The target is an adhesin from Neisseria, or possibly one domain of it: MIAACATHIPASGFYADESYAKRSEGYDWVGIDIAQIDREHYRVTVNSRSDTNRPTCSGNFTARVVGRDTLQVDSEQGPFQLVFGKDSLTIDSEEDDRILYYFCRGGASLIGEYHKFR

The starting design is a 91-residue minibinder: MYLLKLKLPSGAYFTAVIKDGEVDVWIRKDGKAEELENSKVEYDKEKKIFYIYFNEKEIKDPKILEELKNRGELEEAPEDEKFDYRLIINQ

This is the structural model for those sequences.
């Protein structure tokens, strides 16, 4: 597949922050599911702990491939990026990182590094 | 959206988020988080102060409550409010 030679983004995966491994101990965690929709688009789903009254973070986005290792989400609150590395991804926004708090509660954010679990 | 954080000596955070006409207040420490279910936030525009109202019973860790009381930003809530305390955060 020519697209595989042009990108370093897996067709699917689940990535989670460092707290995910301790989720049974009540640690607050965020996970990112990606699933390729077509050559240039991905579904990005935000999961978080569900043992509270309301989830810490949530979101369901369509992202565009904008580089060999980069997806961009053009959310209603503004754009943000997922940058992929070896078995990891990092979420930030070049434009305004405050939008990454909007999808979370209690001062959590989507900002940071997530490690592949699946 | 307003994001308010107060870092405590133990490393815990007392946080409040105000967005879309809603408020949530949390205690976060060492990757663990608990929401305070009964809380209120008020903003004094003239003084540029946020007041975060909460009840003592919602702070499950007594060390965190003691830390809040020792910072000087905590005071008893006014008598006509139905809360034990209010936390003062300068903008």
């Amino acid at each position: 597949m020519i697209a595989a030679c042009a990108t370093h983004i897996p067709a699917s995966g689940f990535y989670a922050d460092e707290s995910y491994a301790k989720r049974s101990e009540g640690y607050d965690w965020v996970g990112i599911d990606i699933a390729q929709i077509d050559r240039e688009h991905y579904r990005v789903t935000v999961n978080s702990r569900s043992d509270t009254n309301r989830p810490t973070c949530s979101g369901n986005f369509t992202a565009r491939v904008v580089g060999r290792d980069t997806l961009q989400v053009d959310s209603e609150q503004g754009p943000f990026q997922l940058v992929f590395g070896k078995d990891s991804l990092t979420i930030d926004s070049e434009e305004d990182d405050r939008i990454l708090y909007y999808f979370c509660r209690g001062g959590a954010s989507l900002i940071g590094e997530y490690h592949k679990f699946r | 959206m307003y994001l308010l954080k107060l870092k405590l000596p133990s490393g815990a955070y007392f946080t409040a988020v105000i967005k879309d006409g809603e408020v949530d207040v949390w205690i976060r420490k060492d990757g663990k988080a608990e929401e305070l279910e009964n809380s209120k936030v008020e903003y004094d525009k003239e003084k540029k102060i946020f007041y975060i109202y909460f009840n003592e019973k919602e702070i499950k860790d007594p060390k965190i409550l003691e830390e809040l009381k020792n910072r000087g930003e905590l005071e008893e809530a006014p008598e006509d409010e139905k809360f034990d305390y209010r936390l003062i955060i300068n903008q």

The target's site is mostly loops, including G26–D28, R49, N53–T56 and F103–A108, with helices supplying E25, R98, Y101 and Y102. Every structure and binding outcome here is computed rather than measured. Each design is compared with the baseline, the best so far, whose swaps it inherits. The starting design has no reliable placement on the target.

Does M1K cost any binding to the target?

Prediction: Yes, binding weakens. Neither methionine nor lysine at this binder loop position yields a reliable placement, so contacts cannot explain the difference.

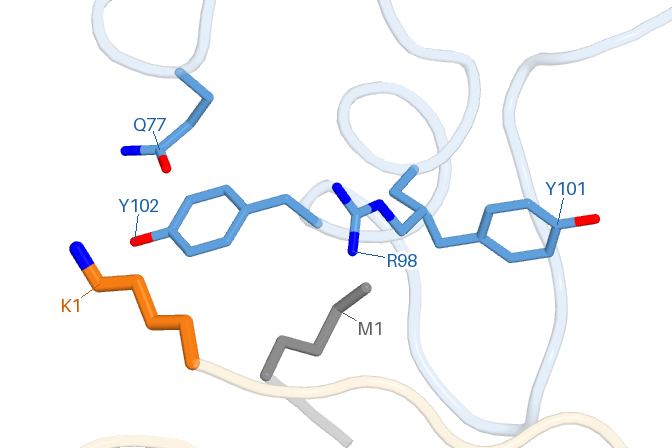
M1K near target R98, Y101 and Y102, with the old side chain gray, the new one orange and target residues blue. Only one of the repeated predictions is pictured each time, with dashes for its possible hydrogen bonds; the discussion ignores those that don't recur across predictions.

Will the target be bound less tightly after L3A?

Prediction: Yes, less tightly. Alanine removes hydrophobic bulk from the binder's first strand, but with neither complex well defined, the cause is unclear.

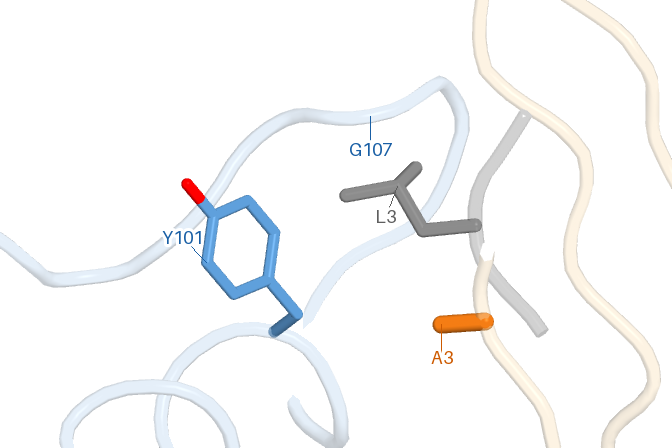
L3A near target Y101 and G107.

How does the E37R design fare against the baseline?

Prediction: It fares far better and becomes the baseline. The binder now has a definite placement, with its loop residue R37 just brushing target T52 and N53. Reversing the charge may help, though such light contact hardly explains so large a gain.

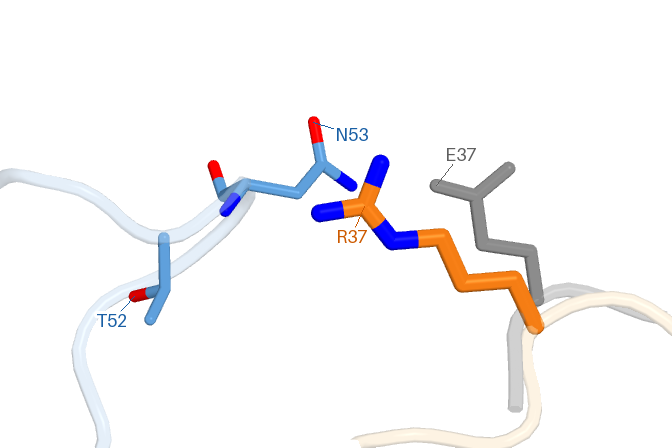
E37R near target T52 and N53.

Does M1L cost us anything in binding?

Prediction: Yes, a great deal. Binder M1 rests against target Y101, whereas leucine leaves the whole placement uncertain. Both are hydrophobic, so methionine's longer, unbranched shape may suit the aromatic ring better.

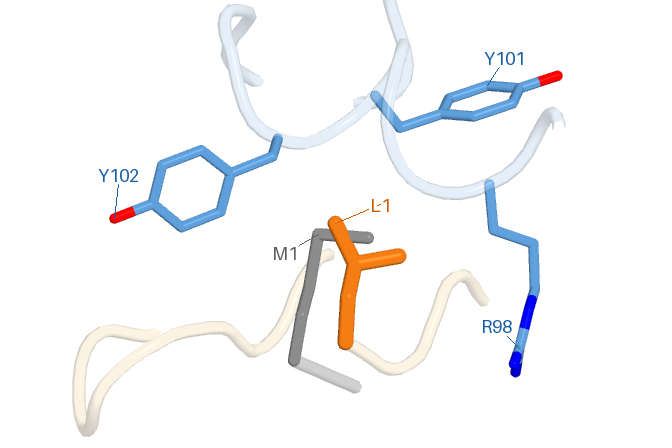
M1L near target R98, Y101 and Y102.

Will binding be looser after D24S, R28K and D30A together?

Prediction: Yes, far looser. In the binder's third strand, D24 hydrogen-bonds to the target's G106 backbone, while R28 forms a salt bridge with target D28 and bonds to the R105 and G106 backbone. Binder loop residue D30 only grazes target Y27. The new design has no dependable placement. Lysine keeps the charge but lacks arginine's broad array of hydrogen-bond donors, a plausible cause, though no swap is isolated.

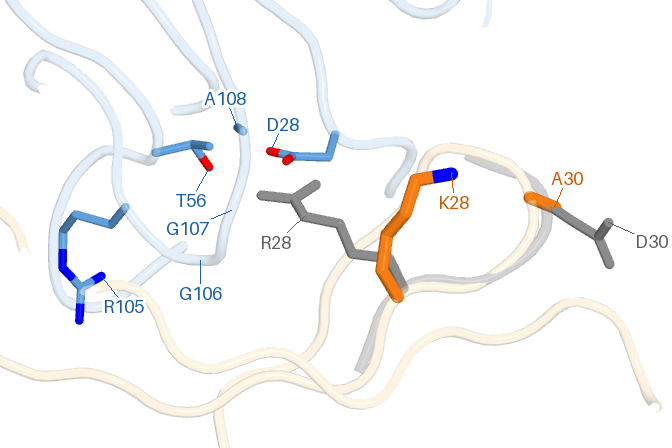
R28K and D30A laid onto the earlier pose, near target D28, R105 and G106.

How does a design with V17Q, D20H and P78K compare with the baseline?

Prediction: It fares better, and all three swaps carry forward. In the binder's second strand, V17 only skims target G106 and G107, whereas Q17 hydrogen-bonds to the C104 and G106 backbone. In the binder's loops, H20 keeps aspartate's contacts with target Y102, and position 78 makes no lasting contact. Binder D24 and W26 gain packing on target R105 and T56 respectively, while binder R28 leaves target A108. The new amide is a likely contributor, but credit belongs to the set.

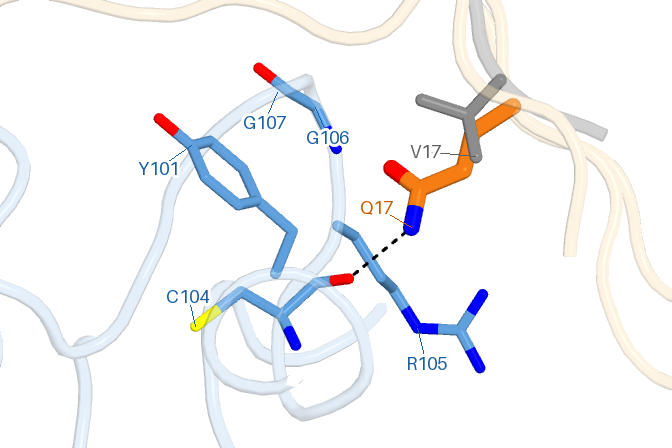
V17Q near target C104, G106 and G107.

Is there a binding cost to T15I, V23R and A33D?

Prediction: Yes, a large one, and the placement becomes uncertain. All three lie in binder strands. Isoleucine lacks the hydroxyl T15 offers the target's G106 backbone. Arginine at 23, where the binder's backbone bonds to target R54, could bring like charges together, as could aspartate where A33 lies against target D28. Any of these may contribute.

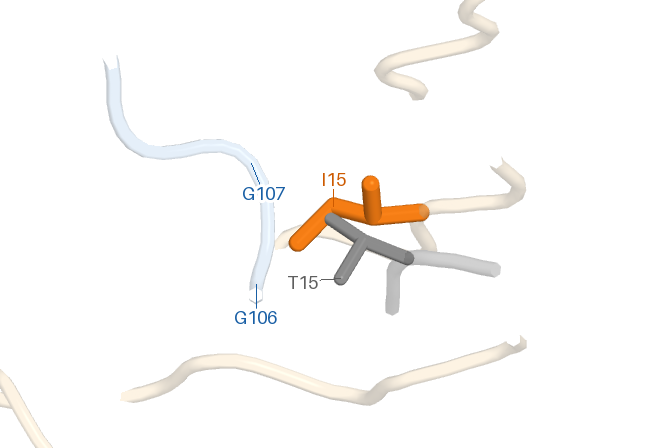
T15I near target G106 and G107.

Will the target be held less tightly after G31T?

Prediction: Yes, less tightly. This binder loop keeps its backbone-to-backbone hydrogen bond with target D28. Binder W26 loses its packing on target T56, although other contacts appear. Threonine may strain a turn that glycine adopts easily.

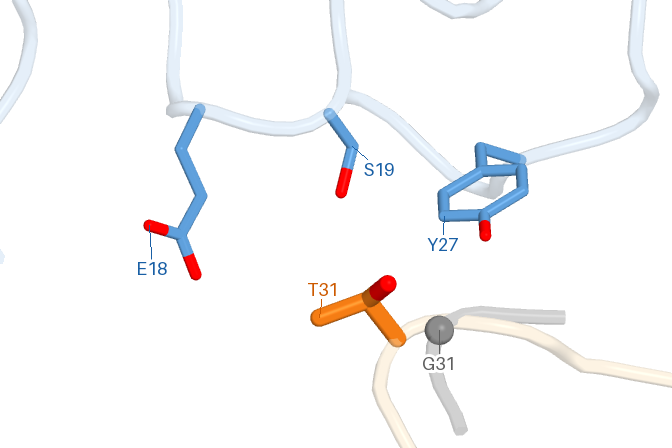
G31T near target E18, S19 and Y27.

How does R37Q fare?

Prediction: About equally, so the baseline keeps R37. Both side chains lie against target N53, suggesting that a positive charge is not essential here.

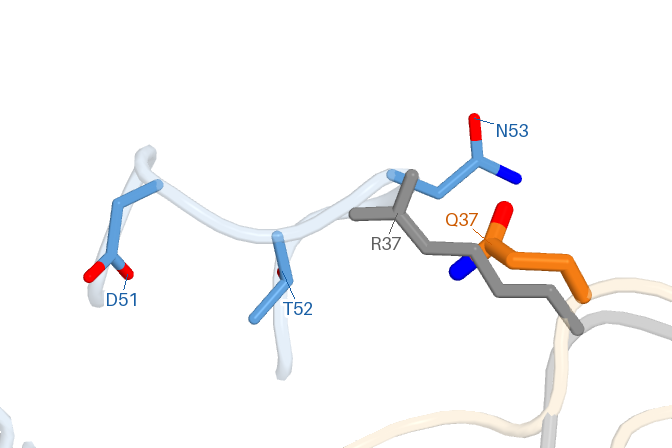
R37Q near target D51, T52 and N53.

Do K19A, E22I and R28A cost any binding?

Prediction: Yes, much is lost, along with a clear placement. Binder K19, in the second strand, hydrogen-bonds to the target's Y102 and C104 backbone. Binder E22 and R28, in the third, form salt bridges with target R105 and D28 respectively. Nonpolar side chains can supply none of these bonds, though each swap's share is unknown.

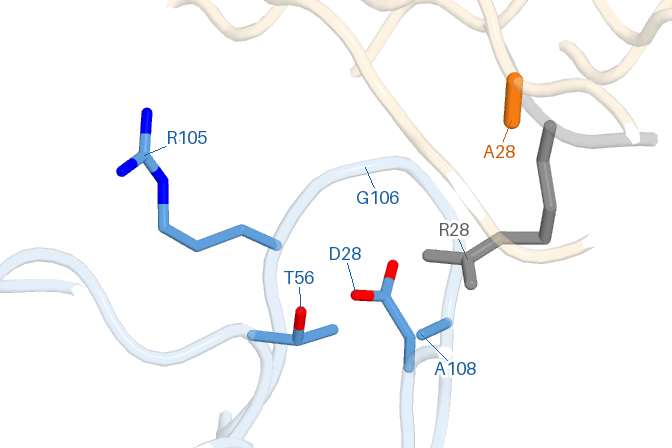
R28A near target D28, R105 and G106.

Will M1Q loosen the binder's hold?

Prediction: Yes, it loosens. Glutamine still lies against target Y101 and Y102 and adds a hydrogen bond to the R98 backbone, while binder W26 loses target T56. The extra bond may not compensate for putting a polar amide against aromatic rings.

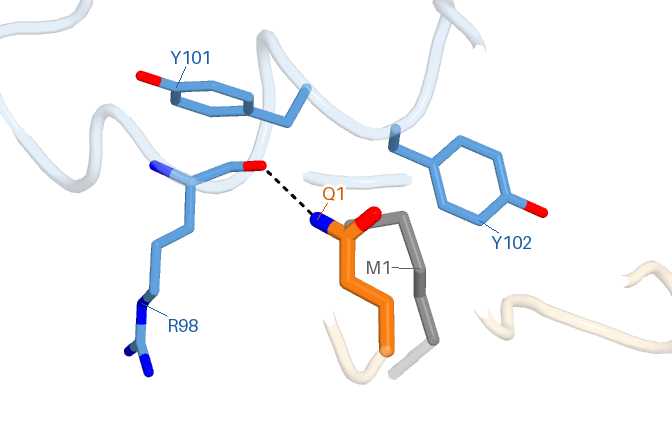
M1Q near target R98, Y101 and Y102.

How does L3S fare against the baseline?

Prediction: Far worse. Binder L3 packs against target Y101, and with serine no credible complex emerges. A small polar side chain probably gives up that hydrophobic contact and may also destabilize the strand.

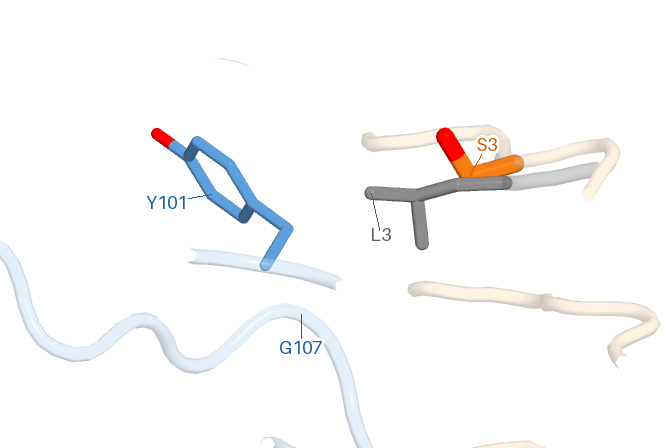
L3S near target Y101 and G107.

Does E22W cost us anything?

Prediction: Yes, binding weakens. Tryptophan lies against target R105 but cannot keep glutamate's salt bridge, and binder M1 loses target Y102. Charge pairing appears to be worth more here than a large ring.

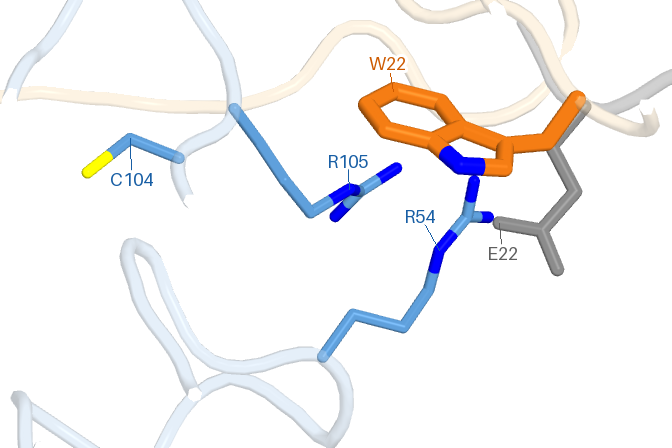
E22W near target R54, C104 and R105.

Will the target be bound less tightly after E35M?

Prediction: Yes, far less tightly. From the binder's fourth strand, E35 hydrogen-bonds to target N53 and forms a salt bridge with R54. Methionine has no carboxylate and leaves the placement unresolved, suggesting that these bonds anchor the strand.

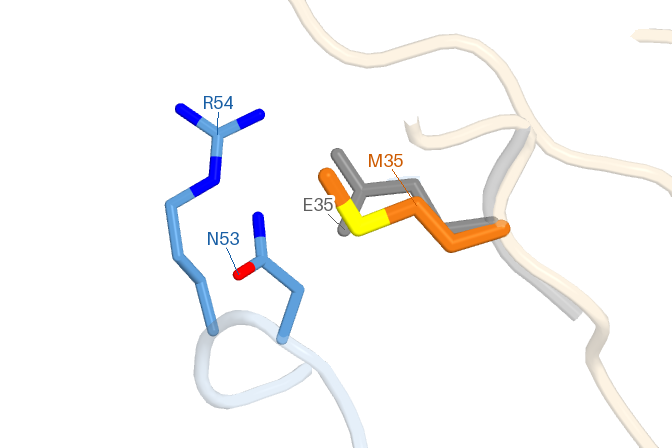
E35M laid onto the earlier pose, near target N53 and R54.

How does the combination of L3I, D24E and R37V fare?

Prediction: Far worse, with no reliable placement. Isoleucine moves the branch point beside target Y101, glutamate lengthens the side chain that bonds to the target's G106 backbone, and valine shortens the reach toward target N53. Each could spoil the fit, but their effects cannot be separated.

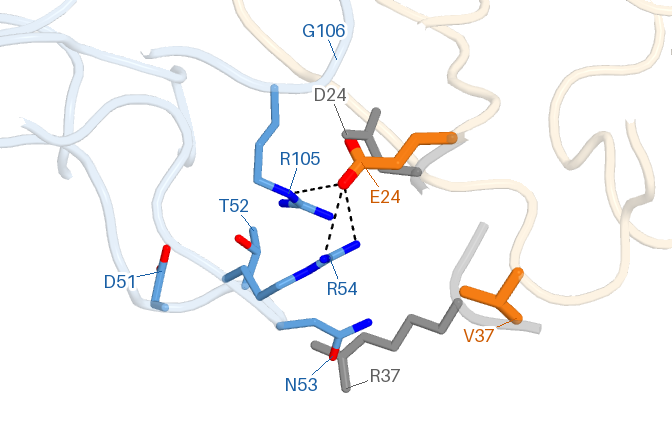
D24E and R37V near target N53, R105 and G106.

Does D24N cost any binding?

Prediction: No, it gains binding and joins the baseline. Asparagine keeps the packing on target R105 and the bond to the G106 backbone. Binder K5 and E22 gain packing on target G107 and R54 respectively. Meanwhile, binder T15 loses its bond to G106, binder H20 leaves target Y102, and binder K19 nears the like-charged R105. These mixed shifts give no simple explanation, though an amide that both donates and accepts hydrogen bonds may suit exposed backbone.

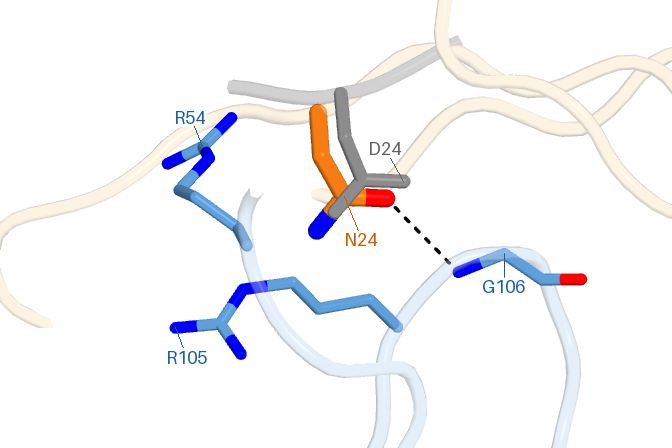
D24N near target R54, R105 and G106.

Will binding be looser after Q17I?

Prediction: Yes, far looser. Binder Q17 now hydrogen-bonds to the target's Y101 and C104 backbone. Isoleucine's side chain cannot, and the placement becomes uncertain, which supports a role for the amide.

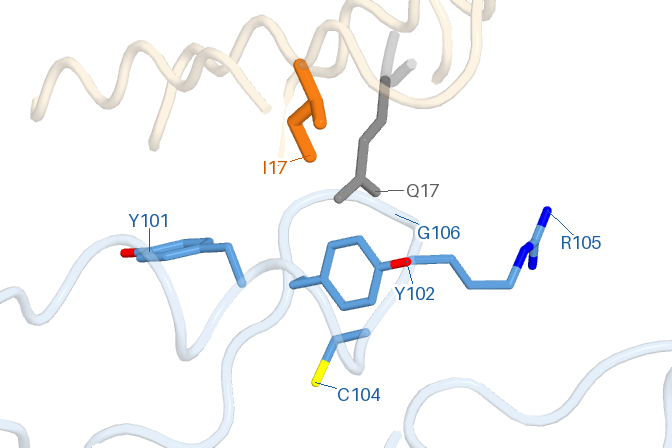
Q17I near target Y101, C104 and G106.

How does a design with Q17N, N24T and R37Q fare?

Prediction: Far worse, with no well-defined complex. Asparagine at 17 may fall short of the target's Y101 and C104 backbone, and threonine at 24 removes the amide beside target G106. R37Q alone is about neutral in an earlier baseline, which points toward the other swaps without separating them.

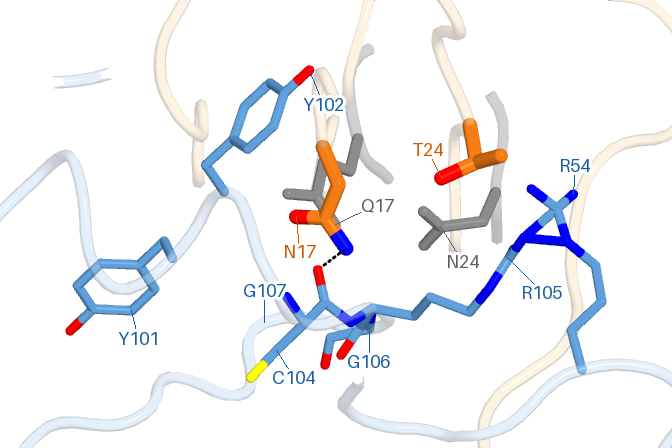
Q17N and N24T near target Y101, C104, R105 and G106.

The best design carries V17Q, D20H, D24N, E37R and P78K, has a confidently modelled interface, and is predicted to bind far better than the start: MYLLKLKLPSGAYFTAQIKHGEVNVWIRKDGKAEELRNSKVEYDKEKKIFYIYFNEKEIKDPKILEELKNRGELEEAKEDEKFDYRLIINQ

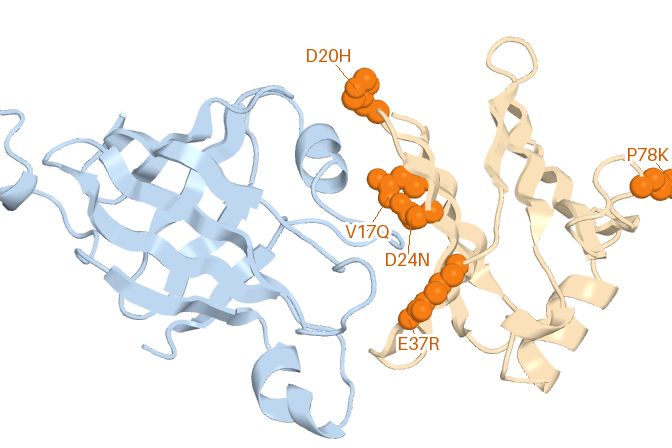
The final complex, with the target pale blue, the binder pale orange and side chains that differ from the start as orange spheres.

The predictions favor a binder that offers hydrogen bonds to the target's backbone from Y101 to G106, here through Q17, K19, N24 and R28. Single swaps support amides at 17 and 24. They also favor complementary charges: glutamates at binder 22 and 35 for target R105 and R54 and, on evidence from combined swaps only, arginine at binder 28 for target D28. Against the target's Y101 and Y102 patch, they prefer methionine at binder 1 and leucine at 3. Binder 31 does better as glycine than threonine, and 37 accepts arginine or glutamine.

They disfavor glutamate at binder 37, polar or smaller replacements at 1 and 3, and nonpolar replacements for side chains that make hydrogen bonds or salt bridges. Even a conservative swap such as M1L can carry a large predicted cost, so shape deserves as much attention as chemical class.